The target is a bacterial SCP2 domain-containing protein.

Target sequence: MSEYTIAELLERMPEAFVPERAAGVNATVQLHLSGPGGGDWVITIANQQCKTEVGTIPNPNLTFLASAQDCLDIFTGKLDGMKAFMLGKLQLRGDMSLAMKLVSYFNVNRSF

Starting antibody Fv, with heavy (HC) and light (LC) chains each numbered sequentially: VH: QVQLQESGPGLVKPSETLSLTCTVSGFSLSKLIIHWVRQAPGKGLEWLGVIYPSGFTRYNTPFTSRLTISVDTSKNQFSLKLSSVTAADTAVYYCARRYRHGLDHWGQGTLVTVSS VL: EIVLTQSPDFQSVTPKEKVTITCRASQSVSNYLHWYQQKPDQSPKLLIKHATTLESGIPSRFSGSGSGTDFTLTINSLEAEDAATYYCQQAGSLQRTFGQGTKLEIK

None of these binders has been made or tested, so every structure and outcome is a prediction.

## Step 1: HC Y52R/LC N31S

Does HC Y52R/LC N31S improve on the parent, the best design so far? No, predicted binding is worse, so the parent stays. HC Y52, in CDR-H2, rests against target Y4, E8 and F112 and hydrogen-bonds to E8. LC N31, in CDR-L1, touches target P36 and bonds to the G37 backbone. The variant cannot be placed reliably, and either substitution could be responsible.

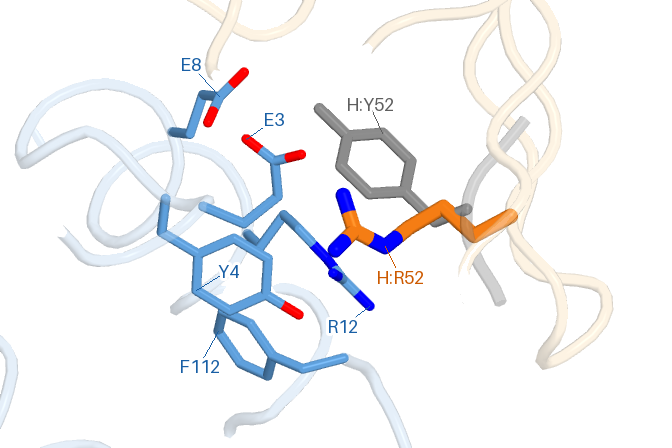
HC Y52R, with the old side chain gray, the new one orange, and target residues including Y4, E8 and F112 blue. Only one of the repeated predictions is pictured each time, with dashes for its possible hydrogen bonds; a bond that most other predictions lack is treated as absent in the text.

## Step 2: HC R100H/LC Y32W

In what direction, if any, does HC R100H/LC Y32W move binding? Downward, by prediction, and neither substitution is kept. HC R100, in CDR-H3, bonds through its backbone to target E3, while LC Y32 lies against target T5 and G37. Histidine gives up most of the positive charge and tryptophan adds bulk, but without a dependable structure the cause is uncertain.

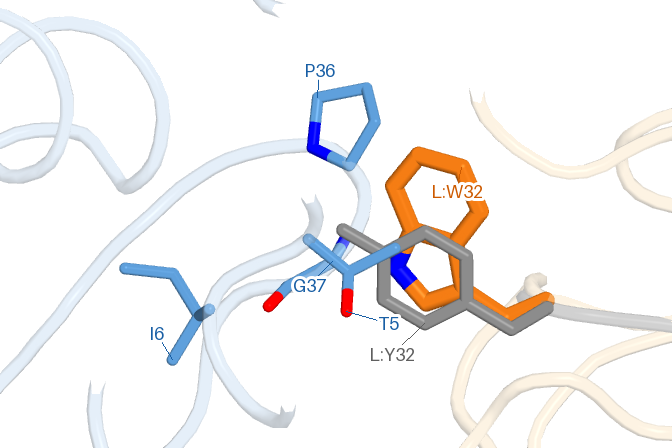
LC Y32W, laid onto the parent's pose, near target T5, P36 and G37.

## Step 3: HC F56N/Y99K

Is HC F56N/Y99K worth synthesizing for tighter binding? Likely so: it is predicted to bind better and becomes the parent. In CDR-H2, HC F56 leans on target R12, whereas the smaller, polar N56 hydrogen-bonds to the target S111 backbone. HC 99 only grazes target E3 as either residue. Elsewhere, HC I33 gains contact with target Y4, while HC H101 and LC L94 lose some contacts. The new bond may help, though the substitutions' effects cannot be separated.

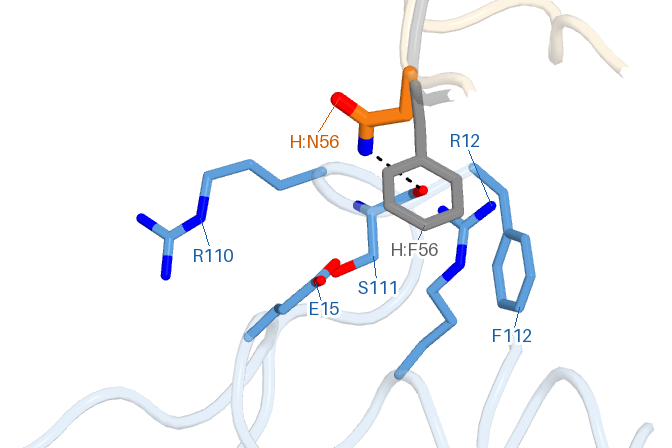
HC F56N near target R12, S111 and F112.

## Step 4: HC Y52R

Does HC Y52R alone make a better binder? No, a far worse one in the prediction, so tyrosine stays. Its ring meets target Y4, E8 and F112, and it hydrogen-bonds to E8. No reliable arrangement emerges with arginine. Although arginine could pair with a glutamate, it probably cannot replace a flat ring among aromatic neighbors.

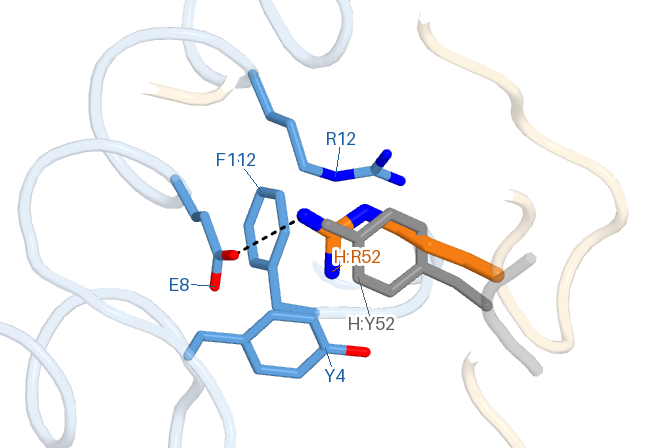
HC Y52R near target Y4, E8, R12 and F112.

## Step 5: HC N56F/LC N31D

Which way, if any, does HC N56F/LC N31D move binding? Predicted binding falls, and the parent stands. Phenylalanine's side chain cannot reproduce HC N56's bond to the target S111 backbone, while aspartate adds charge where LC N31 touches target P36. Losing that bond would fit step 3, but the variant's placement is uncertain and neither substitution is isolated.

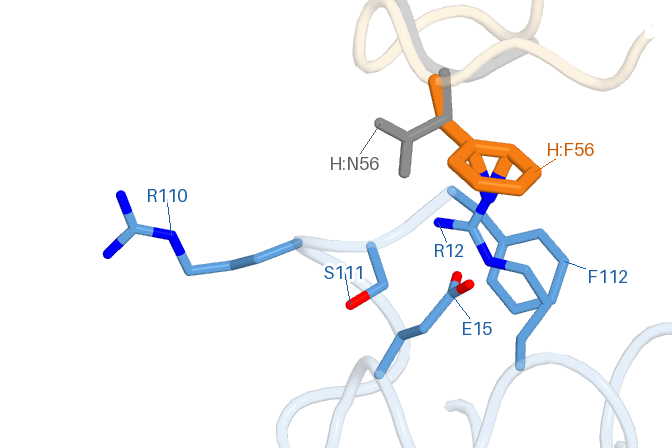
HC N56F near target R12, S111 and F112.

## Step 6: LC N31D/G92I

Is LC N31D/G92I worth making for tighter binding? Yes, predicted binding is far better, and both substitutions carry forward. LC 31 trades contact with target P36 for a hydrogen bond to the G37 backbone. In CDR-L3, LC G92 scarcely reaches target A7, whereas I92 sits against target W41, plausibly burying hydrophobic surface that glycine leaves bare.

The binder also shifts. HC R100, LC S30 and LC Y32 gain bonds to the target backbone at S2, G38 and A7, respectively, while HC S54 and H101 lose contacts. The credit belongs to the pair.

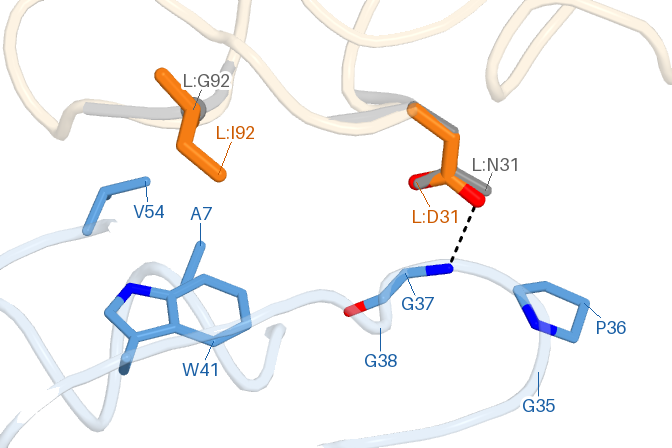
LC N31D/G92I near target G37, W41 and V54, with the old binder laid onto the new pose.

## Step 7: LC S30M/Y32T

Does LC S30M/Y32T improve the binder? No, it is predicted to be far worse and is dropped. LC S30 bonds to the target G38 backbone. LC Y32 contacts target T5, A7, G37 and W41, bonding to the backbone of A7 and G37. The variant has no trustworthy model, but methionine lacks serine's hydroxyl and threonine lacks tyrosine's reach, so both could loosen CDR-L1's fit.

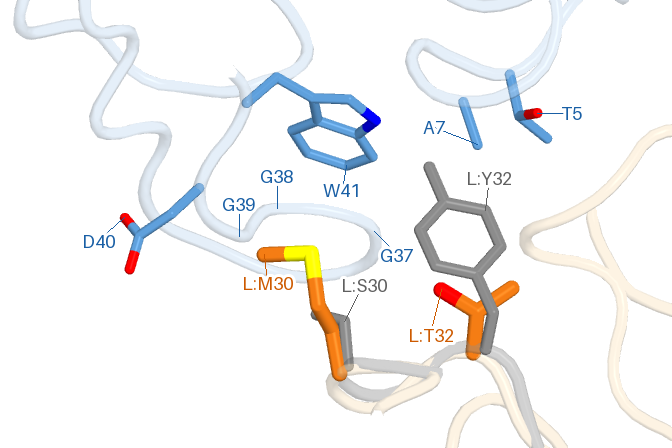
LC S30M/Y32T, laid onto the parent's pose, near target A7, G37, G38 and W41.

## Step 8: LC S93R

In what direction, if any, does LC S93R move binding? Upward, by prediction, giving a new parent. LC S93, in CDR-L3, only brushes target E11. Arginine lies along that helical glutamate and forms a salt bridge with it, so added length and complementary charge probably explain the gain.

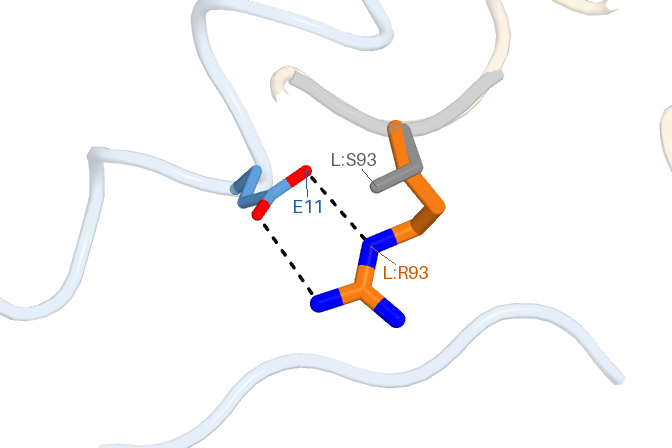
LC S93R beside target E11.

## Step 9: HC R58K/R100Y

Is HC R58K/R100Y worth synthesizing? No, it is expected to bind far worse, so both arginines stay. HC R58 forms a salt bridge with target E15, despite the like charge of target R12 nearby. HC R100 bonds to target Q69 and the S2 backbone. The new contacts are unresolved. Lysine keeps the charge with less reach and tyrosine removes it, so either could disrupt these polar links.

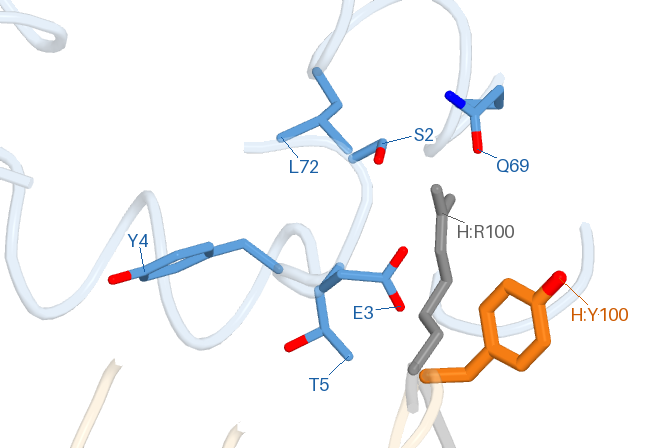
HC R100Y, laid onto the parent's pose, near target S2, E3 and Q69.

## Step 10: LC D31E

Does LC D31E make a better binder? No, the prediction is far worse, and aspartate stays. LC D31 bonds to the target G37 backbone, whereas glutamate only skims target P36. The binder shifts, and LC Y32 loses its bonds to target A7 and G37, although HC Y52 gains contact with target R12 and F112. With charge unchanged, one extra methylene seems too much beside this target loop.

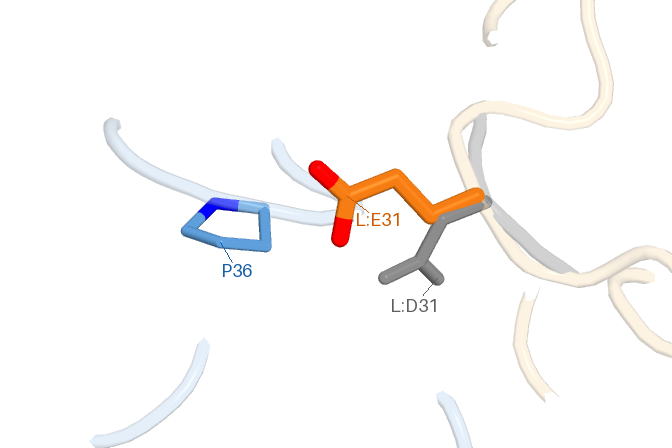
LC D31E near target P36, with the old binder laid onto the new pose.

## Step 11: LC D31S

Which way, if any, does LC D31S move binding? Downward in the prediction, so the parent is kept. The hydrogen bond to the target G37 backbone gives way to a glancing contact. Serine avoids glutamate's length but apparently cannot match aspartate's bonding geometry.

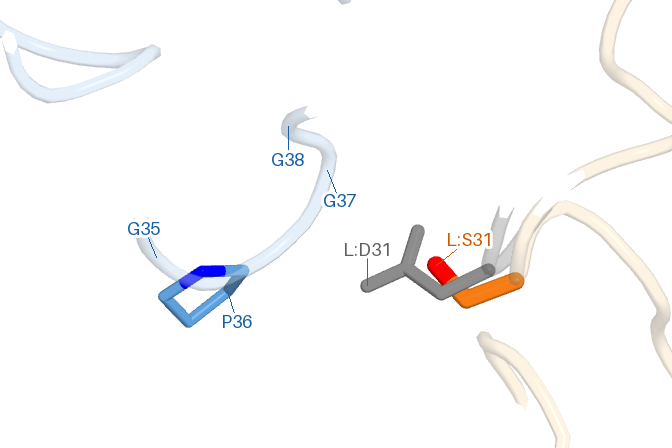
LC D31S near target G35, P36, G37 and G38.

## Step 12: HC R100Y/LC R96E

Is HC R100Y/LC R96E worth making for tighter binding? No, predicted binding is far worse, and both are discarded. LC R96, in CDR-L3, forms a salt bridge with target E8, which glutamate would likely repel. HC R100's bonds to target S2 and Q69 are also at risk. The variant has no reliable placement, and either substitution may contribute.

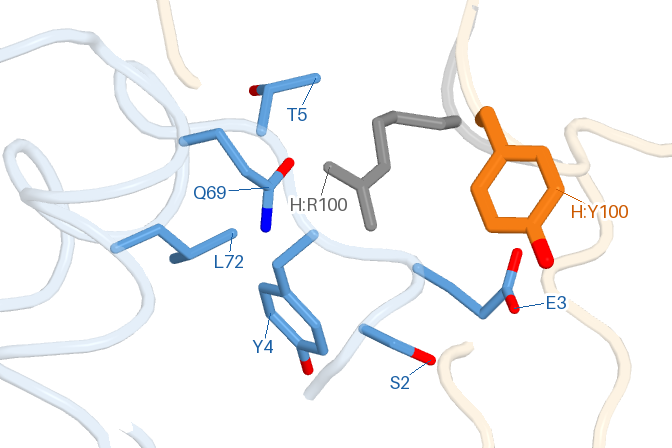
HC R100Y, laid onto the parent's pose, near target S2, Q69 and L72.

## Step 13: LC S28D/H50W

Does LC S28D/H50W improve the binder? No, computed binding is far worse, and the parent remains. LC S28, in CDR-L1, hardly meets target V54, and LC H50, in CDR-L2, hardly meets target G37. These faint contacts do not explain the loss. Added charge or bulk might, but no dependable structure confirms it.

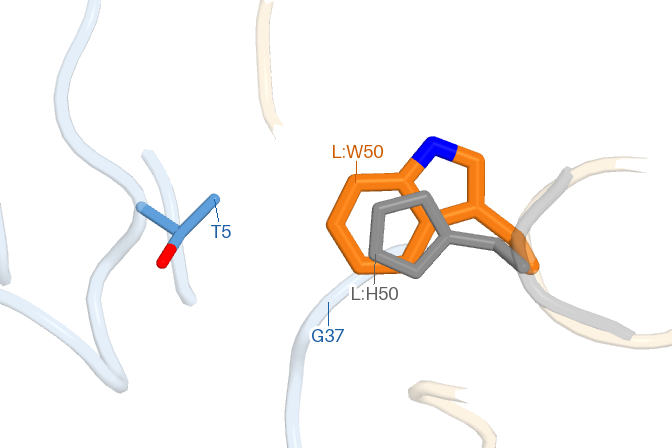
LC H50W, laid onto the parent's pose, near target T5 and G37.

## Step 14: HC K31S/LC R93E

In what direction, if any, does HC K31S/LC R93E move binding? Steeply downward, by prediction, so neither is kept. HC K31, in CDR-H1, only grazes target E3, while LC R93 forms a salt bridge with target E11. Turning that attraction into repulsion is a plausible cause, though the substitutions come together and the new contacts are uncertain.

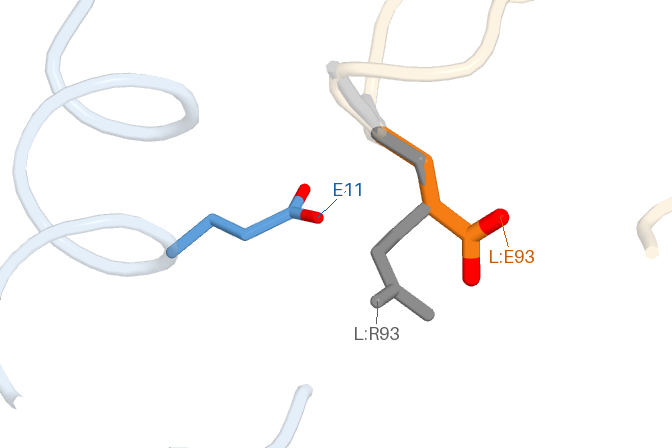
LC R93E, laid onto the parent's pose, beside target E11.

## Step 15: HC N56W/LC I92E

Is HC N56W/LC I92E worth synthesizing? No, it is predicted to bind far worse, leaving the parent unchanged. HC N56 bonds to the target S111 backbone, and LC I92 nestles against target W41 and V54. The variant cannot be positioned with confidence. Bulk at the polar contact, charge on the hydrophobic patch, or both may be responsible.

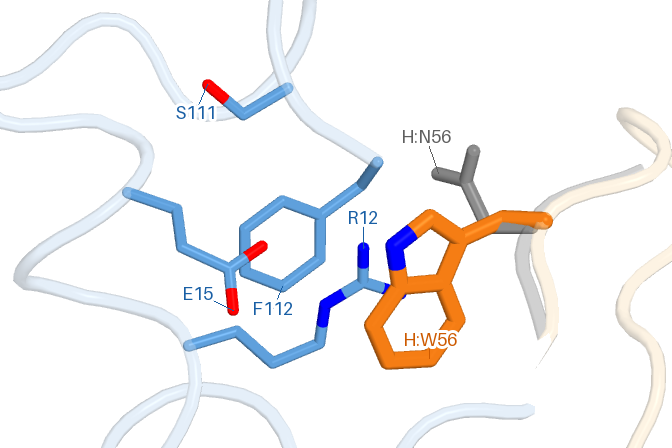
HC N56W, laid onto the parent's pose, near target R12, S111 and F112.

## What the predictions favor

The best design comes from step 8. It carries HC F56N/Y99K and LC N31D/G92I/S93R, has a confidently modelled interface, and is predicted to bind far better than the start.

Final sequence: VH: QVQLQESGPGLVKPSETLSLTCTVSGFSLSKLIIHWVRQAPGKGLEWLGVIYPSGNTRYNTPFTSRLTISVDTSKNQFSLKLSSVTAADTAVYYCARRKRHGLDHWGQGTLVTVSS VL: EIVLTQSPDFQSVTPKEKVTITCRASQSVSDYLHWYQQKPDQSPKLLIKHATTLESGIPSRFSGSGSGTDFTLTINSLEAEDAATYYCQQAIRLQRTFGQGTKLEIK

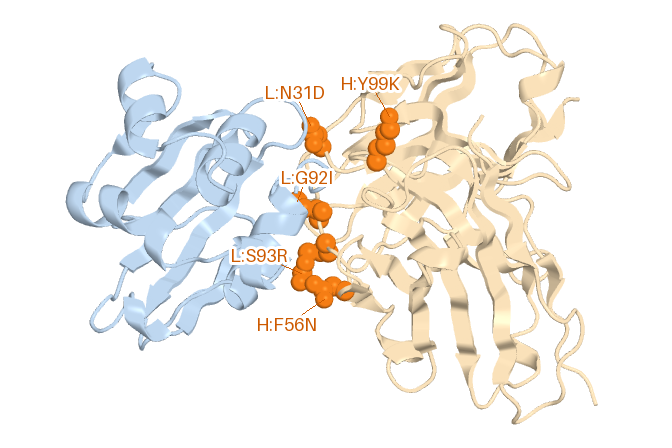
The final complex, with the target pale blue, the binder pale orange and side chains that differ from the start as orange spheres.

The predictions favor arginines facing the target's helical glutamates: HC R98 and LC R96 at E8, LC R93 at E11, and HC R58 at E15. They favor tyrosine at HC 52, against target Y4 and E8, and at LC 32, against target T5, A7 and G37. A hydrophobic isoleucine at LC 92 covers target W41 and V54.

Exposed target backbone suits short polar side chains: LC S30 at G38, LC D31 at G37, and HC N56 at S111. The longer HC R100 links target S2 and Q69.

Single substitutions argue against arginine at HC 52 and glutamate or serine at LC 31. Paired substitutions suggest, less firmly, avoiding glutamate at LC 92, 93 and 96, aromatic residues at HC 56 and 100, and any replacement of LC Y32.